# Side-chain choices in a minibinder for adenosylcobinamide kinase

The target is adenosylcobinamide kinase from Bacilli, an enzyme of vitamin B12 biosynthesis.

Target sequence: METGKLTFITGGVRSGKSSYAEKAAIKLGQNLQANLHYIACGMPSDKEMTARIARHKEDRQNASVHWETWECPYHLHRIAKHFSKQDILVLDCVTTLLNNYLFDCNMDDPERVIDYLLTDIVSLQETSAALIVVSNEVTIGLPFEEPSIKKYQYILGNVHQAIVDQSDTAYLVENGIPICKKGAAQ

Starting minibinder, 87 residues: MDYMDFIDLVKLFRDRMEEKGIKVLGLEPFVYRGVYVANFRLSKGVSGVLIYRAEKDEWEVLAEKGDKKYEFKVRDIEEAIERVAEI

Modelled complex:
């Protein structure tokens, strides 16, 4: 069984990265006649995540496209068994997933946090036809040193690098414009 | 303090800034080894981090507007809100 295609999409706040990820999934789903799944890592009480899910359902109706929505803050490997090579998955987003893992006290080792996060991604990739992973760029531009912030940035950077290494394609989205950073532009 | 308690405080910070007419352009909370951080970007070019160090029960704000830099040790989230809003 071939491992699913992996696409990595990054960008800043309001860059259009989630919209691009959804458009890419829809196009790939039409080509493969596959079912679309949206995996939201936000907390259930998150007002912004609730609004995003509502807009997503609205977009489905307007675009005549059916999305199945999964609200899964962490341990995404647990839902991997529900997918097959008939499924295209959008994971939104890695930064939120990381934050959810760092909450647990036993996740204070950078290597363990990275392994848990990558296990989730690999599990979803292995069981699906394609996985599109969205992440945020966290920019802290202040000229001061805070060890915990540097550790967070170190962990996130290593996670992003590992996902890029595993990915077939990678994009940076700026101002609604996707810029291909790895692989062939689609 | 646990992570959900911190998230509630970060939401309070956001809501209070918006009540004061200050738009919150970005707000990213995270935690690492008992240090809780909220990375914020506000209207009028204000950005920074709200830091809570659970081991010492200490709050700190590090902020920037243009070339000006600000560092406040604050008692709680209410003082953080007041000090940041005045920047």
């Amino acid at each position: 069984m071939e491992t699913g295609k992996l696409t990595f999409i990054t960008g800043g706040v309001r860059s259009g990265k989630s919209s691009y990820a959804e458009k890419a999934a829809i196009k790939l789903g039409q080509n493969l006649q596959a079912n679309l799944h949206y995996i939201a890592c936000g907390m259930p009480s998150d007002k912004e995540m609730t609004a995003r899910i509502a807009r997503h359902k609205e977009d489905r109706q307007n675009a005549s496209v059916h999305w199945e929505t999964w609200e899964c803050p962490y341990h995404l490997h647990r839902i991997a068994k529900h997918f097959s090579k008939q499924d295209i998955l959008v994971l939104d987003c890695v930064t939120t997933l990381l934050n959810n893992y760092l909450f647990d006290c036993n996740m204070d080792d950078p290597e363990r946090v990275i392994d848990y996060l990558l296990t989730d991604i690999v599990s979803l990739q292995e069981t699906s036809a394609a996985l599109i992973v969205v992440s945020n760029e966290v920019t802290i531009g202040l000229p001061f040193e805070e060890p915990s912030i540097k550790k967070y940035q170190y962990i996130l950077g290593n996670v992003h690098q590992a996902i890029v290494d595993q990915s077939d394609t990678a994009y940076l989205v700026e101002n609604g414009i996707p810029i291909c950073k790895k692989g062939a532009a689609q | 303090m646990d992570y959900m308690d911190f998230i509630d405080l970060v939401k309070l910070f956001r809501d209070r800034m918006e009540e004061k007419g200050i738009k919150v352009l970005g707000l990213e909370p995270f935690v690492y080894r008992g240090v809780y951080v909220a990375n914020f970007r506000l209207s009028k070019g204000v950005s920074g981090v709200l830091i809570y160090r659970a081991e010492k029960d200490e709050w700190e704000v590090l902020a920037e507007k243009g070339d000006k830099k600000y560092e406040f040790k604050v008692r709680d989230i209410e003082e953080a809100i007041e000090r940041v809003a005045e920047i």

The site is built mostly from helices and loops. The target offers hydrophobic and aromatic side chains (L102, F103, I140, F144, I149, Y152), polar ones (N99, N100, N136, S148) and several acids (D46, E48, D104, D108, E146). The binder faces it with its first helix and a β-sheet.

Every structure and every effect on binding described here is predicted by computation, not measured. Each round makes one mutation in the template, the best design up to that point.

Round 1. F30Y reduces predicted binding. In the template, F30 on the binder's first strand lies against target residues I140, I149 and Y152. Tyrosine keeps the ring and adds only a hydroxyl, which may be hard to accommodate among these largely nonpolar neighbours. The variant has no reliably modelled pose, so that reason is an inference from the template.

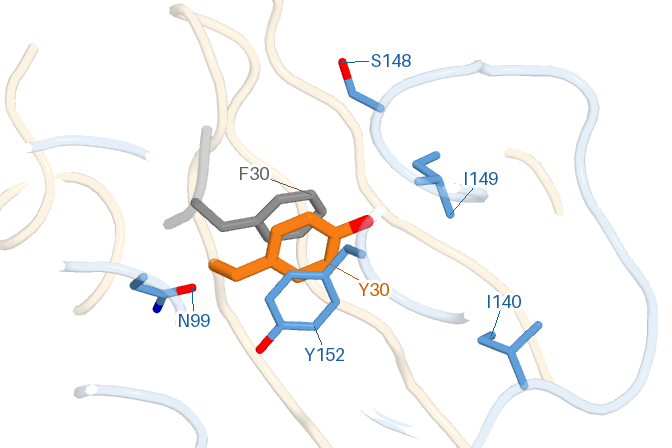
F30Y, with the old side chain in gray, the new one in orange, and target residues including I140, I149 and Y152 in blue. Throughout, dashed lines are the polar contacts of just the one model drawn; the text goes by what most predictions agree on, which may be fewer bonds.

Round 2. With Y3S, computed binding goes down. Y3, near the start of the binder's first helix, rests on the target's F103. The mutant cannot be placed with confidence, but serine is probably too small and polar to replace a contact between two aromatic side chains.

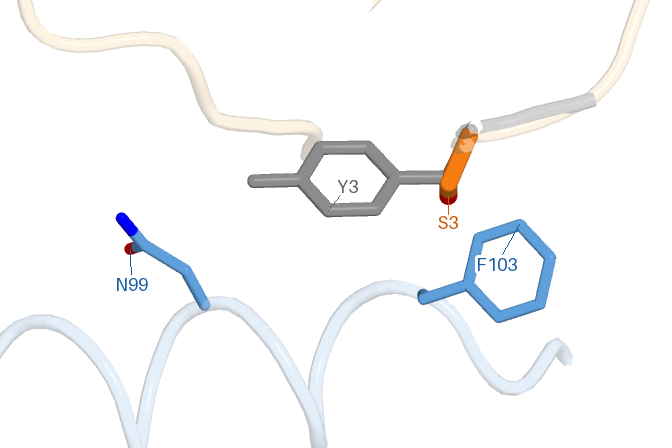
Y3S overlaid on the template's pose, with target residues N99 and F103.

Round 3. F30M ranks worse than the template and yields no dependable model of the complex. Methionine is hydrophobic, so nonpolar character alone seems insufficient beside the target's I140, I149 and Y152. A flat, rigid ring probably fills this space better than a flexible chain.

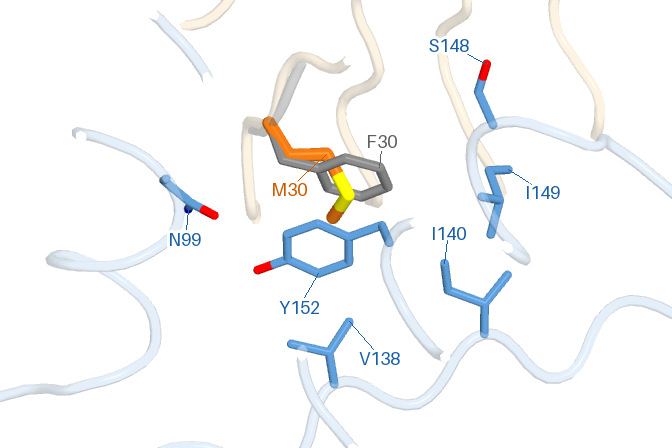
F30M overlaid on the template's pose, with target residues V138, I140, I149 and Y152.

Round 4. Y3L lowers predicted binding. Leucine could offer the target's F103 more hydrophobic surface than serine, yet the binder's position is again uncertain. Taken together, the two substitutions suggest that this position depends on something more particular to tyrosine, such as its ring, its reach or its hydroxyl.

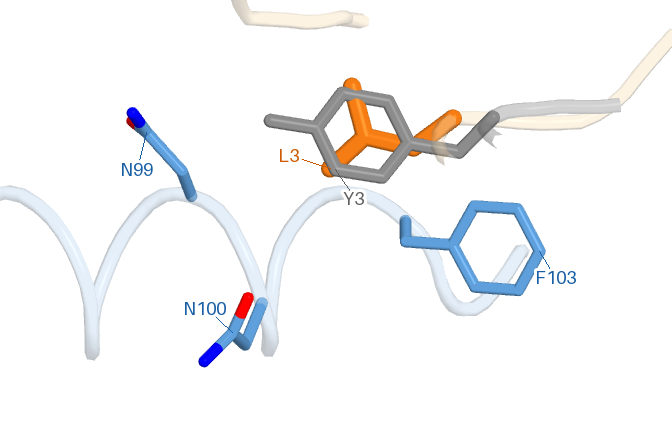
Y3L superimposed on the template's pose, near target residues N99, N100 and F103.

Round 5. Predicted binding is reduced by R53H. On the binder's third strand, R53 forms a salt bridge with E146 in a target loop. Histidine is shorter and mostly uncharged at neutral pH, so it is unlikely to keep that pairing, although the variant's model is too uncertain to show this.

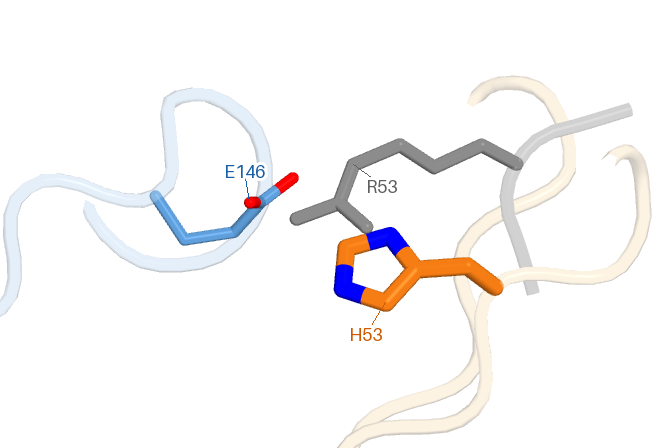
R53H beside target residue E146.

Round 6. The Y32E variant ranks worse. Y32, on the binder's first strand, touches target residues L102, D108, S148 and K151 and forms a hydrogen bond with the D108 backbone. No trustworthy pose emerges with glutamate. It plausibly gives up the broad packing of the ring while bringing a negative charge close to D108.

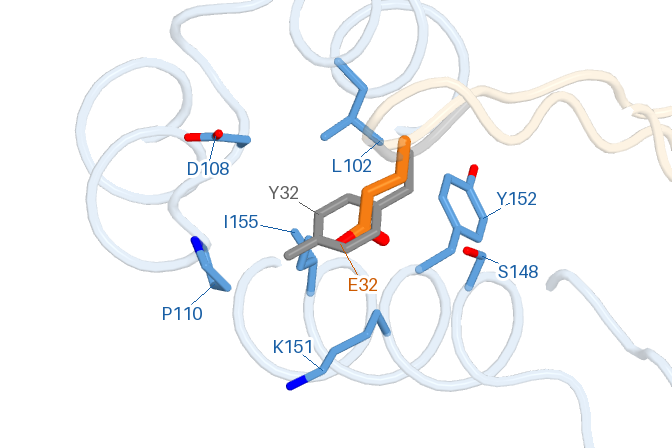
Y32E overlaid on the template's pose, among target residues L102, D108, S148 and K151.

Round 7. Computed binding also goes down with Y32R. Arginine could in principle pair with the target's D108, but the prediction settles on no convincing arrangement. Since both charges do worse than tyrosine, the likelier need here is for the ring's shape and the hydrogen bond to the target backbone.

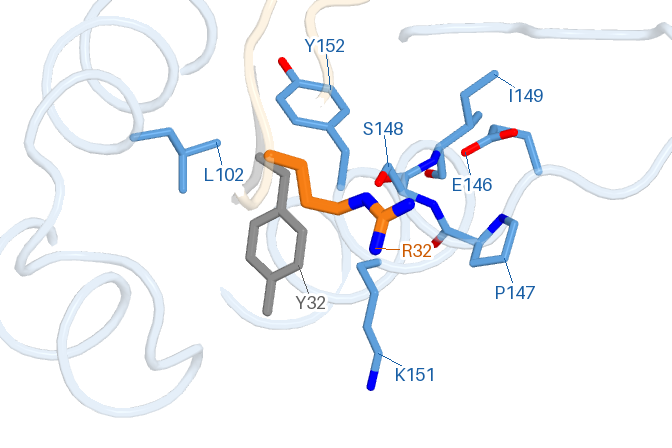
Y32R superimposed on the template's pose, among target residues L102, E146, S148 and K151.

Round 8. F30D reduces predicted binding and leaves the binder's placement in doubt. Aspartate is short and charged. Against the target's I140, I149 and Y152, it would probably leave a gap and shed water without finding a compensating partner. Phenylalanine thus outranks a hydroxylated ring, a flexible hydrophobic chain and an acid.

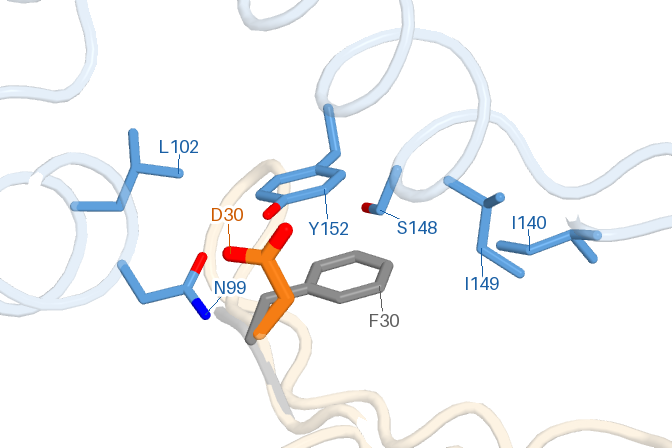
F30D overlaid on the template's pose, with target residues I140, I149 and Y152.

Round 9. R53E ranks worse, and the starting design remains the template. The mutation puts an acid where arginine pairs with the target's E146, so repulsion may replace attraction, though the new contacts cannot be assigned reliably. This result and R53H both fit a need for a long, positively charged side chain.

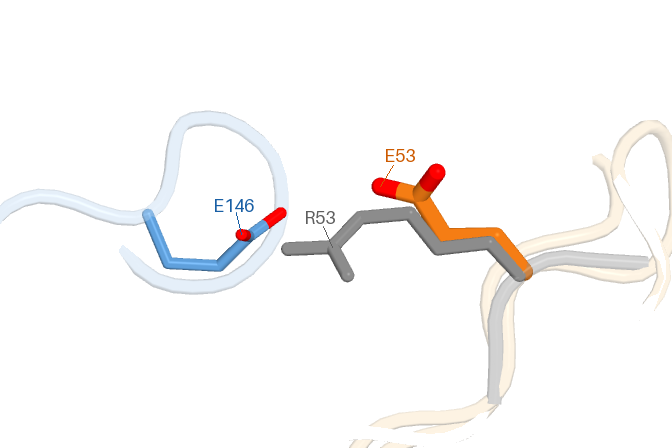
R53E superimposed on the template's pose, beside target residue E146.

Round 10. K11R greatly improves predicted binding. K11, on the binder's first helix, only grazes the target's D46, whereas R11 forms salt bridges with both D46 and E48 and also packs against E48. The charge is the same, so the gain probably comes from geometry: arginine reaches slightly farther, and its broad guanidinium group can engage two carboxylates at once. K11R enters the template.

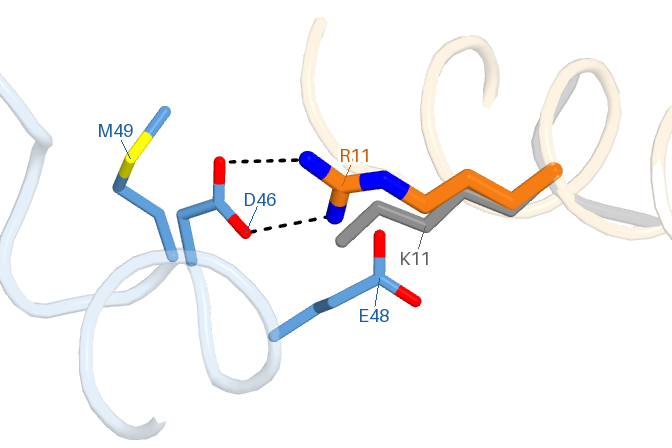
K11R with target residues D46, E48 and M49, the earlier binder overlaid on the new pose.

Round 11. Computed binding goes up sharply with M4Y. On the same helix, M4 contacts the target's S45 and D46. Y4 keeps both, adds packing against M43, F103 and D104, and forms hydrogen bonds with N100 and D104. Tyrosine appears to suit this mixed surface because it supplies both a ring for packing and a polar tip, joining two stretches of the target that lie far apart in sequence. The template now carries K11R+M4Y.

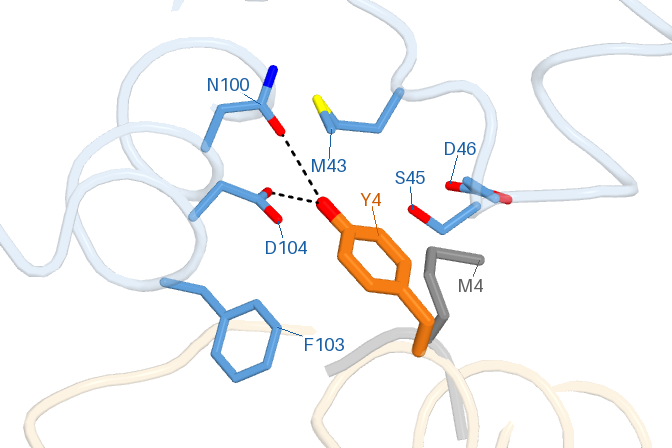
M4Y among target residues M43, S45, D46, N100, F103 and D104.

Round 12. R14Y ranks far worse and is not kept. The binder's R14, also on the first helix, makes a salt bridge with the target's E48. Y14 instead lies against a target arginine that happens to share the number, R14, and the binder shifts. The binder's Y3 gains a contact with the target's N99, but Y4 loses its packing against F103 and D104 and its hydrogen bond to D104. The salt bridge may therefore help hold the whole helix in position, since its removal is felt ten residues away.

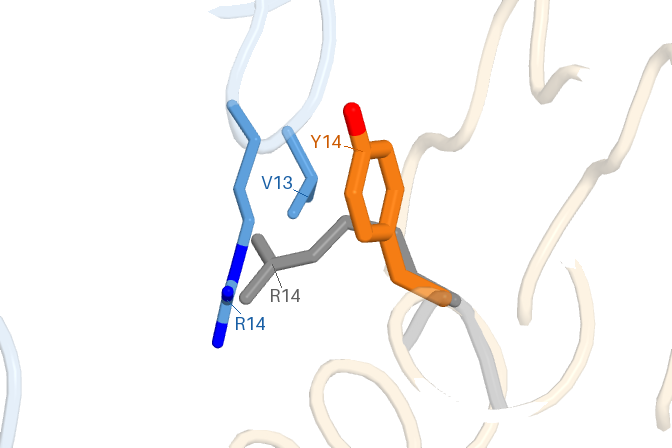
Binder mutation R14Y with target residues V13 and R14, the earlier binder overlaid on the new pose.

Round 13. Predicted binding is greatly reduced by R33Y. From the loop between the binder's first two strands, R33 lies against the target's D108 and forms a salt bridge with it. The mutant has no well-defined placement, but the likely cost is the charge pair, which a neutral ring cannot supply. The template retains R33.

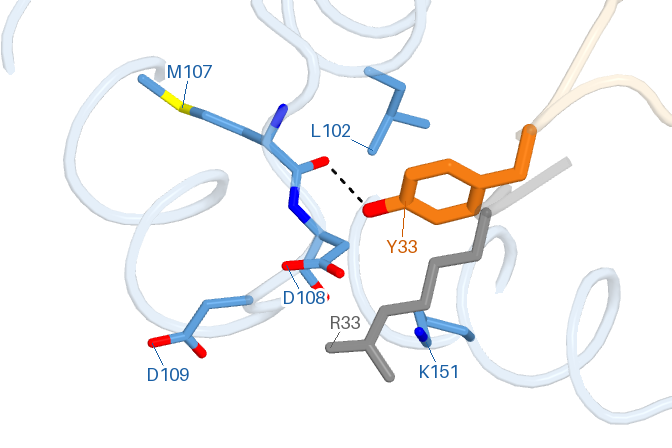
R33Y near target residues L102, M107, D108, D109 and K151.

Round 14. V37A improves predicted binding. Valine and alanine both touch the target's I149 from the binder's second strand, so the local contact does not explain the gain. Elsewhere, the binder's E28 gains packing and a hydrogen bond with the target's N136, and its V49 recovers a contact with I140 seen in the starting design, while its D2 leaves the target's F103. The smaller side chain may let the sheet settle differently against the target. V37A is carried forward.

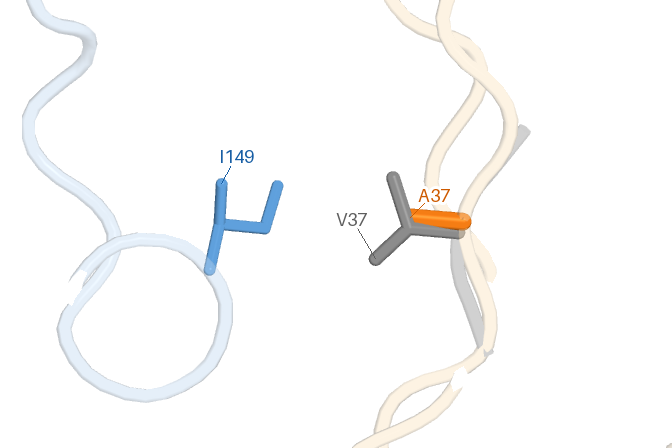
V37A beside target residue I149.

Round 15. With Y36E, computed binding goes down steeply, so the template stands. Y36, on the binder's second strand, packs against the target's F103, as do Y3 and Y4 from the helix. The variant's pose is unreliable, but glutamate would presumably weaken this aromatic cluster and place a charge beside a nonpolar ring.

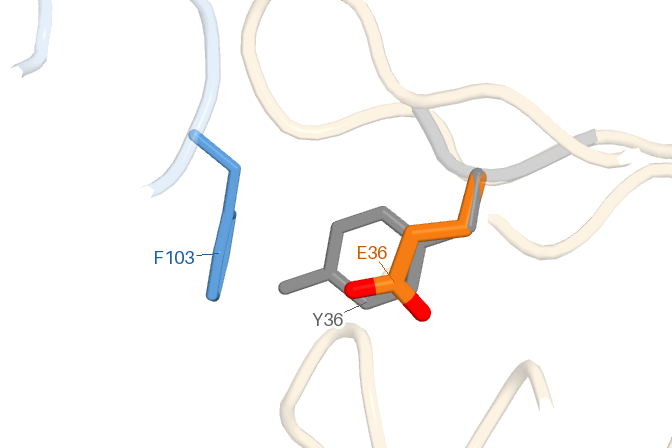
Y36E overlaid on the template's pose, beside target residue F103.

The best design of the series is M4Y+K11R+V37A. It ranks far better than the start, and its interface is predicted with confidence.

Final sequence: MDYYDFIDLVRLFRDRMEEKGIKVLGLEPFVYRGVYAANFRLSKGVSGVLIYRAEKDEWEVLAEKGDKKYEFKVRDIEEAIERVAEI

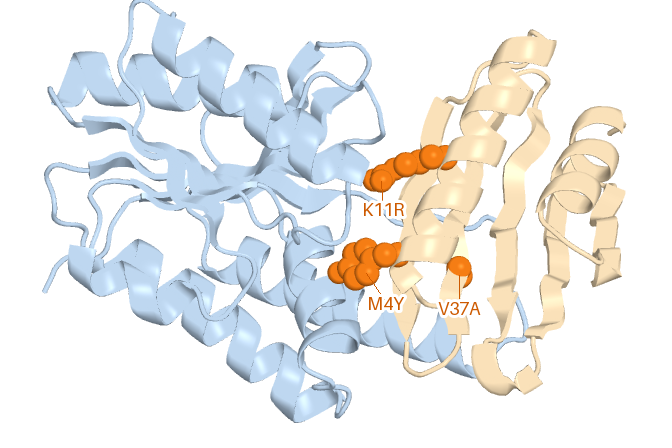
The whole final complex, with the target in pale blue, the binder in pale orange, and the side chains of M4Y+K11R+V37A as orange spheres.

Against this target, the predictions favor a binder with well-fitted aromatic side chains. Phenylalanine at binder position 30 meets the target's V138, I140, I149 and Y152. Tyrosine at 32 lies among L102, S148, K151 and I155 and bonds to the D108 backbone. Tyrosines at 3, 4 and 36 gather around the target's F103, with the first two also forming hydrogen bonds to N99 and D104, respectively.

They also favor arginine opposite several of the target's acids: binder position 11 for D46 and E48, 14 for E48, 33 for D108 and 53 for E146. At position 37, facing the target's I149, the small alanine is preferred to valine.

The changes to avoid, as modelled, are a charge in place of the rings at 30, 32 or 36, serine or leucine at 3, and even the conservative tyrosine or methionine at 30. The salt-bridging positions fare worse with tyrosine at 14 or 33 and with histidine or glutamate at 53. At 11, lysine has the matching charge and still ranks far below arginine, which suggests that a side chain's reach and shape need attention along with its chemical class.